Designing a minibinder against a DUF4177 domain

The target was a DUF4177 domain-containing protein from Actinomycetota, possibly a single domain of the full protein.

Target sequence: MQRYTYKVVEVREKLLGGKMSGDKLEKLLNDHAEDGWQLKAITSAEVKGRVGPGGVDGLLVTFERPVQ

Starting binder, 94 residues: GNEDEFSDDEDTTTYEFTIEVDGNIITITVKRIGGGKVTFKQRFKLPKPNGKDDDELLLKLVILFTKKLAKMDDNDVGKLTSEDFDEILKEALQ

In silico complex, binder last:
């Protein structure tokens, strides 16, 4: 039996479209790397919006970390 | 944390997956944090492809599961069906 651990962080595109969203993404990546998470993918996705039904554009940032 | 730069009440929605592979059986446990804490566990039985473990397959499953969950409320997550999981698996195998 093999075991894998993944972590996906959901980021709304609105947060990435401005200067603040770029800084947040950089911090997210660096903080996770410090904890031993390896970036595996950044994927476009429709995510649940805060207003109204349906989704909004966003990113899924997927990390993997070996299980000890 | 509450220490954000003009954060618009930034709730980080995070999905933590534990995937266990035992032969052709994959067991996925996922937790969603930051929007109502949700946890579920799902078992898949893979067909026997030429390859064994495929990091690409696991990554696809994680991404596709998250895409599904990211559009769902806490109440809706309890309504995931075997058909939903079967569709996710089929797409990941393409």
């Amino acid at each position: 039996m093999q075991r894998y651990t993944y972590k996906v962080v959901e980021v709304r595109e609105k947060l990435l479209g401005g200067k603040m969203s770029g800084d947040k993404l950089e911090k997210l990546l660096n903080d996770h790397a410090e904890d031993g998470w390896q970036l595996k993918a950044i994927t476009s996705a429709e995510v649940k919006g805060r207003v109204g039904p349906g989704g909004v554009d966003g990113l899924l940032v997927t990390f993997e970390r070996p299980v000890q | 944390g509450n220490e954000d730069e003009f954060s618009d009440d930034e709730d980080t929605t995070t999905y933590e997956f534990t995937i266990e592979v035992d032969g052709n059986i994959i067991t996925i446990t996922v937790k969603r944090i930051g929007g109502g804490k949700v946890t579920f566990k799902q078992r898949f039985k893979l067909p026997k492809p030429n390859g064994k473990d495929d990091d690409e397959l696991l990554l696809k499953l994680v991404i596709l599961f998250t895409k599904k969950l990211a559009k769902m409320d806490d109440n809706d997550v309890g309504k995931l069906t075997s058909e939903d999981f079967d569709e996710i698996l089929k797409e990941a195998l393409q």

The site centered on the target's first strand, from Q2 to E10, and the adjoining sheet face. The binder's first strand paired with it through backbone hydrogen bonds, while the binder's second helix lay across target Y4, Y6, V8, T43 and L60. All structures and binding outcomes here were computed, and none was measured. Each trial altered the working design, the best so far, and was compared with it.

Trial 1 combined E20P, V21A and A70Q and was predicted to bind more weakly. Position 20 lost its salt bridge to target R3, and position 21 its backbone pairing with target Q2, perhaps because proline fits poorly in a strand. Q70 gained a hydrogen bond to target E10 but gave up the backbone bond to target K48.

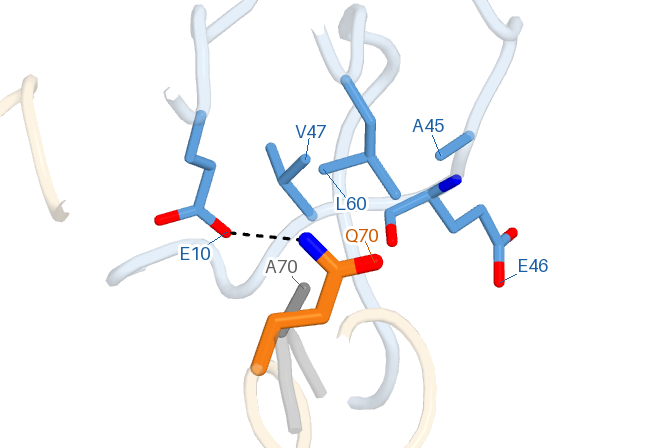
A70Q is shown near target E10, E46 and V47, with the old side chain gray, the new one orange and target residues blue. Here and below, any dashes link polar atoms that lie close in one sampled model; some don't hold up in repeat predictions, and the text doesn't count them.

In trial 2, E20D, I63F and K67R left predicted binding essentially unchanged. The shorter aspartate preserved the salt bridge to target R3. On the helix, F63 reached target L60 while R67 lost contact with target A45.

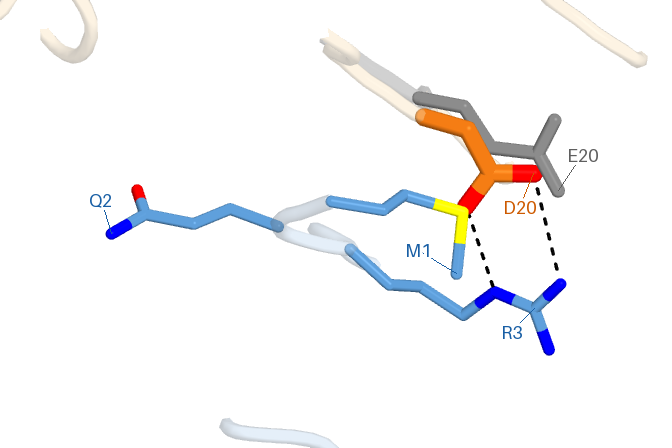
E20D is shown beside target M1, Q2 and R3.

T13K, Y15I, E20K and D22F, in trial 3, were computed to be unfavorable. K13 formed a salt bridge with target E10, but I15 lost the tyrosine's hydrogen bond to that residue and its packing against target V8. Reversing the charge at position 20 also removed the bridge to target R3. These losses apparently outweighed the gain.

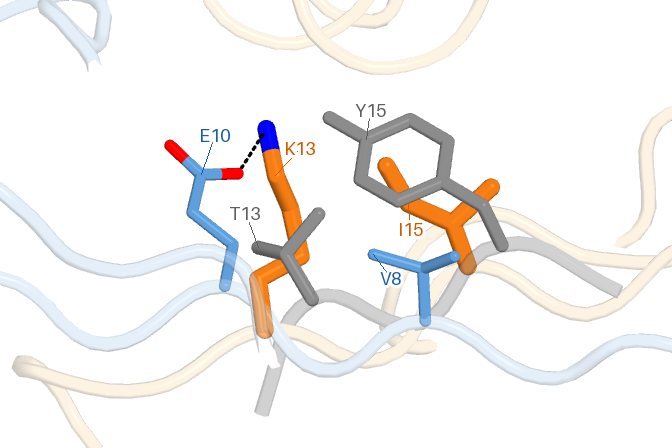
T13K and Y15I appear with target V8 and E10.

Trial 4 introduced S7T, Y15I and T66V, and predicted binding weakened. I15 again lacked the hydrogen bond to target E10, whereas V66 still met target V8 and L60 and position 7 made no lasting contact. The missing tyrosine was thus a plausible cause, though not an isolated one.

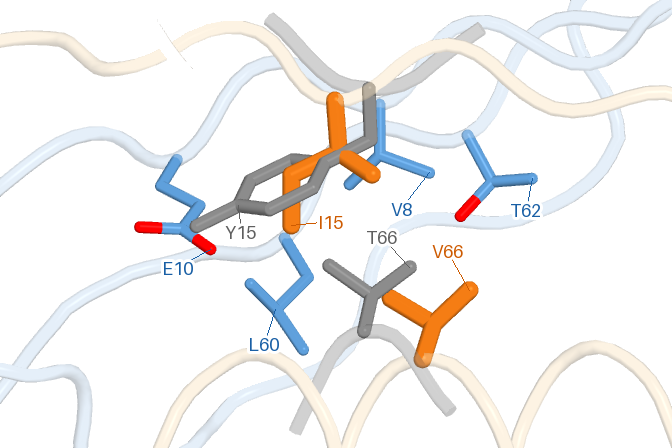
Y15I and T66V appear with target V8, E10 and L60.

With I19V, D55S and K71A, trial 5 was predicted to bind about as well as the working design. V19 kept its backbone pairing with target Y4 and its contact with target Y6. Removing an acid near target E64 may have offset losing the salt bridge from position 71 to target E46.

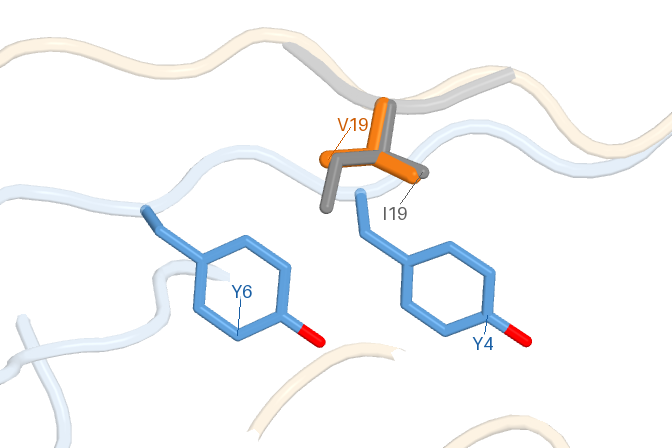
I19V is shown against target Y4 and Y6.

Trial 6 made F17R, L59E and D73Q, a set computed to be strongly unfavorable. The complex could not be modelled reliably, so the new contacts were unknown. F17 had covered target V8, and L59 had rested against target K40, A41 and T62; burying charges at these hydrophobic positions was probably costly.

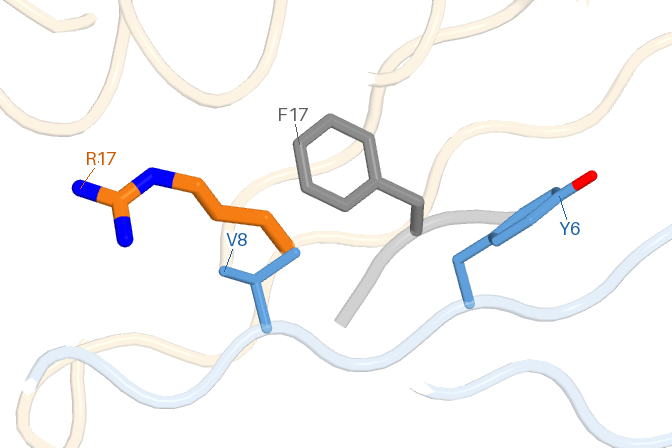
F17R, laid onto the earlier design's pose, is shown near target Y6 and V8.

D9S, E10P, T14I and D55E were computed to be neutral in trial 7. I14 stayed against target K7, P10 made backbone hydrogen bonds to target R12 and R50, and binder F6 reached target V11, K24 and L28. Binder D73 lost its salt bridge to target K48, which may have helped cancel these additions.

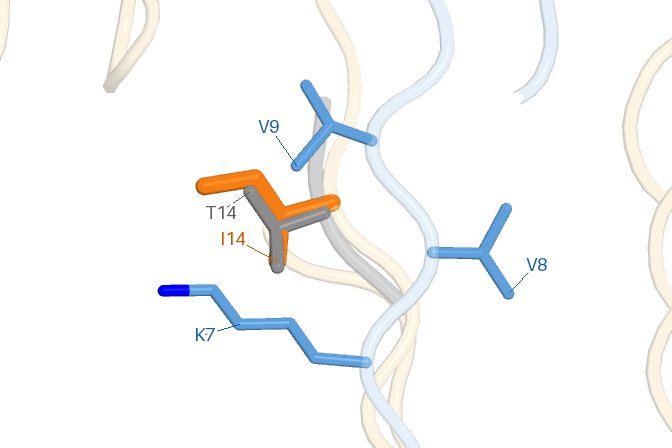
T14I is shown alongside target K7, V8 and V9.

Trial 8, with Y15F, L58Y and D73E, made little difference to predicted binding. E73 retained the salt bridge to target K48, but the binder shifted: F15 left the interface, and binder T27 and T29 paired with target Y6. The result therefore said little about phenylalanine in the original arrangement.

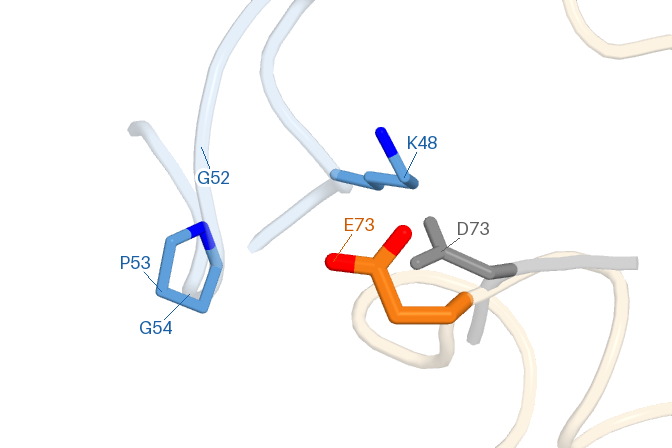
D73E appears near target K48 and P53.

The trial 9 variant, carrying D55F, L59V, K67P and D73E, was predicted to bind more weakly. F55 met target Y4 and E64, but the smaller V59 traded target K40, A41 and T62 for Y6, and E73 lost the bridge to target K48. Proline may also have strained the helix. The starting sequence remained the working design.

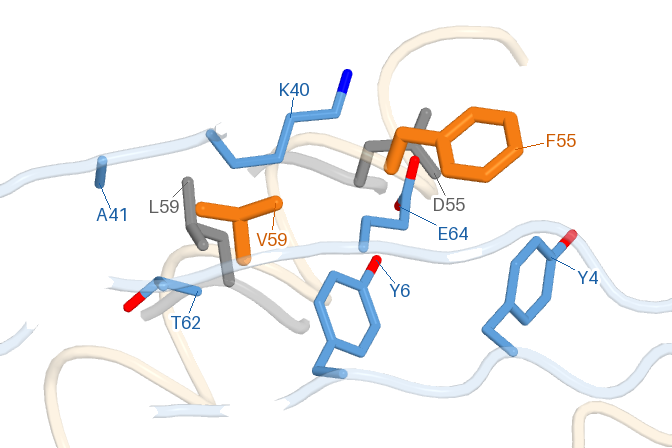
L59V and D55F are shown among target Y4, Y6, K40, A41, T62 and E64.

Trial 10 brought S7Y, T18L and D74Q and was predicted to bind more tightly, so all three were carried forward. The contacts did not explain the gain. Positions 7 and 74 had no persistent partner before or after, and L18 only grazed target R3, Y4, T5 and V67, where threonine had rested against R3.

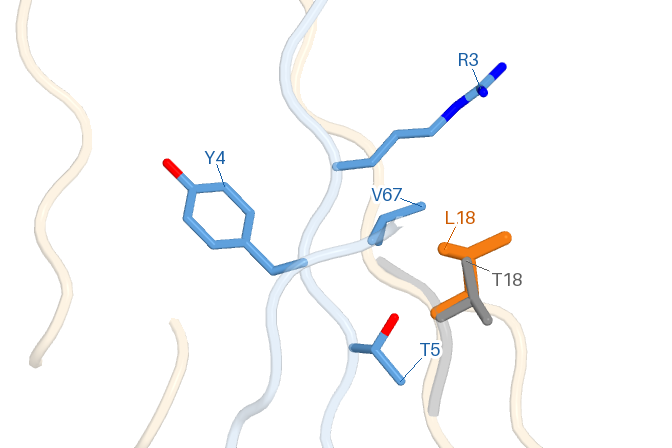
T18L appears with target R3, Y4, T5 and V67.

In trial 11, N2F, Y15Q, F17N and I19M were computed to be strongly unfavorable. The strand pairing slipped by two residues, placing Q15, N17 and M19 opposite target E10, V8 and Y6. This suggested that the aromatic rings at 15 and 17 had helped fix the register, since backbone hydrogen bonds alone can form in several alignments.

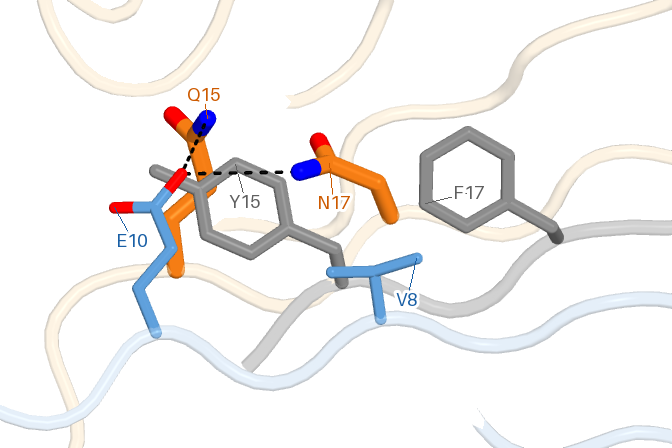
Y15Q and F17N are shown by target V8 and E10, with the old binder laid onto the new pose.

Weaker binding was predicted for T13W, Y15F and V21F in trial 12. W13 spread onto target R12, K48 and R50, and F21 kept the valine's contacts. F15, lacking a hydroxyl, lost the hydrogen bond to target E10 along with its side-chain packing, again pointing toward a role for tyrosine.

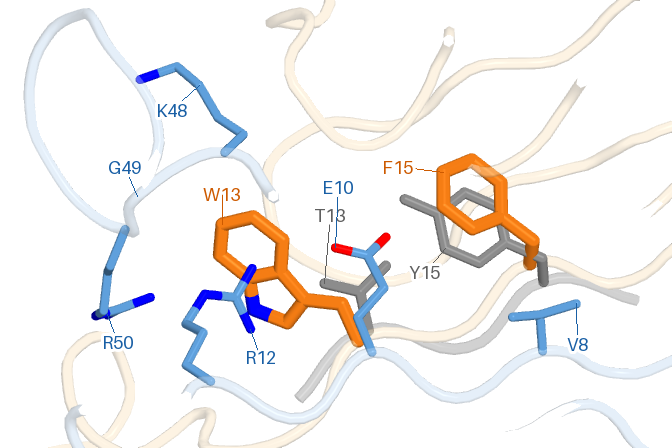
T13W and Y15F appear among target V8, E10, R12, K48 and R50.

Trial 13 introduced D11W, T13V and I19F, with no appreciable change in computed binding. W11 exchanged a salt bridge to target K14 for contact with target R50. V13 and F19 preserved their backbone pairing and packing, suggesting some freedom in side-chain choice there.

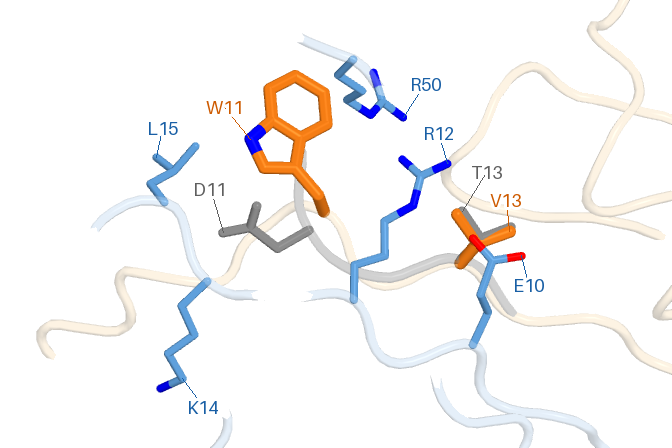
D11W and T13V are shown with target E10, K14 and R50.

E3G, V21I, T66L and K67E gave a variant predicted to bind far more weakly in trial 14. I21 and L66 kept the same partners, but E67 lost target A45, and binder Y15, E20 and L59 each lost some packing. Extra bulk at 66 or the reversed charge at 67 may have unsettled the helix, although the contacts did not account well for so large a drop.

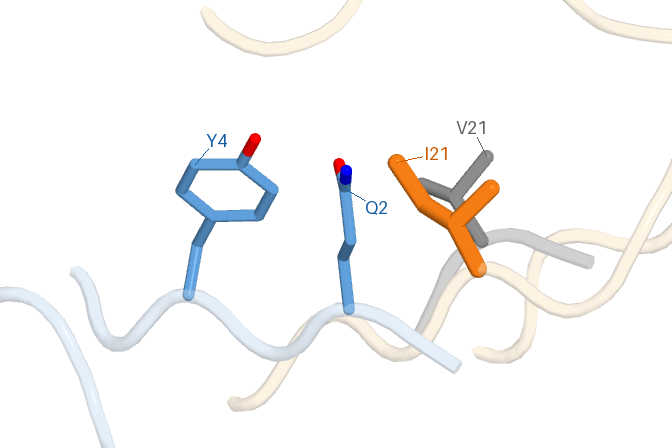
V21I is shown beside target Q2 and Y4.

Trial 15 combined N2P, E3A, T12I and D76P, which were computed to be favorable and joined the working design. Positions 2 and 3 in the binder's first helix, previously unengaged, now met a target helix: P2 lay against its D31, E34 and D35, and A3 against H32 and D35, with a backbone hydrogen bond to the latter. Binder E5 gained a salt bridge to target K27. Removing a glutamate plausibly eased the approach to this acidic surface, although binder D4 and E5 ended up near like charges. I12 made only glancing contact, and P76 had no stable partner.

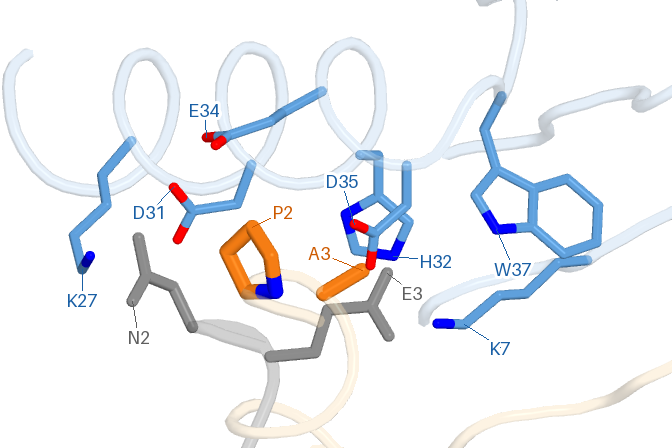
E3A and N2P appear with target D31, H32, E34 and D35.

In trial 16, F6L, L18Q, E20L and V62L weakened predicted binding. F6 had nestled among target K27, L28, D31 and H32, contacts that leucine did not maintain, and L20 could not form the salt bridge to target R3. L62 stayed on target Y6, and a new hydrogen bond from Q18 to target T5 apparently did not compensate.

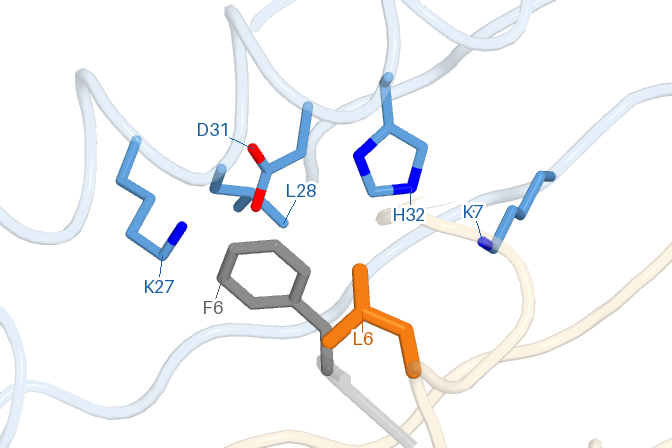
F6L is shown near target K27, L28, D31 and H32.

The best design overall came from trial 15. It carried N2P, E3A, S7Y, T12I, T18L, D74Q and D76P, had a confidently modelled interface, and was predicted to bind far more tightly than the start.

Final sequence: GPADEFYDDEDITTYEFLIEVDGNIITITVKRIGGGKVTFKQRFKLPKPNGKDDDELLLKLVILFTKKLAKMDQNPVGKLTSEDFDEILKEALQ

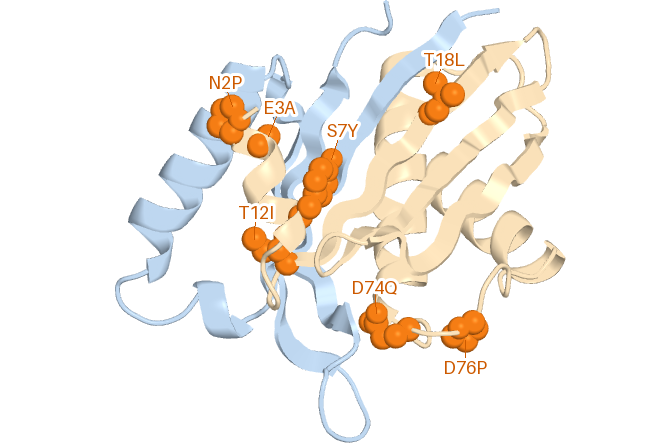
The final complex is shown with the target pale blue, the binder pale orange and side chains that differ from the start as orange spheres.

Because changes always came in groups, the preferences of single positions remained inferences. The predictions favored a binder strand paired with target Q2 to E10 through positions 13, 15, 17, 19 and 21. Along it, they favored tyrosine at 15 to cover target V8 and bond to E10, phenylalanine at 17 over target Y6 and V8, and an acid at 20 facing target R3, while 19 accepted isoleucine, valine or phenylalanine. On the second helix, they favored hydrophobic L58, L59 and V62 against the target's sheet, with T66 retained and a basic residue at 67. On the first, they favored small uncharged residues at 2 and 3 and phenylalanine at 6 against the target's helix. They argued against polar or charged replacements at 17 and 59, proline at 20 or 67, and giving up the interactions of binder Y15 or E20 for new contacts elsewhere.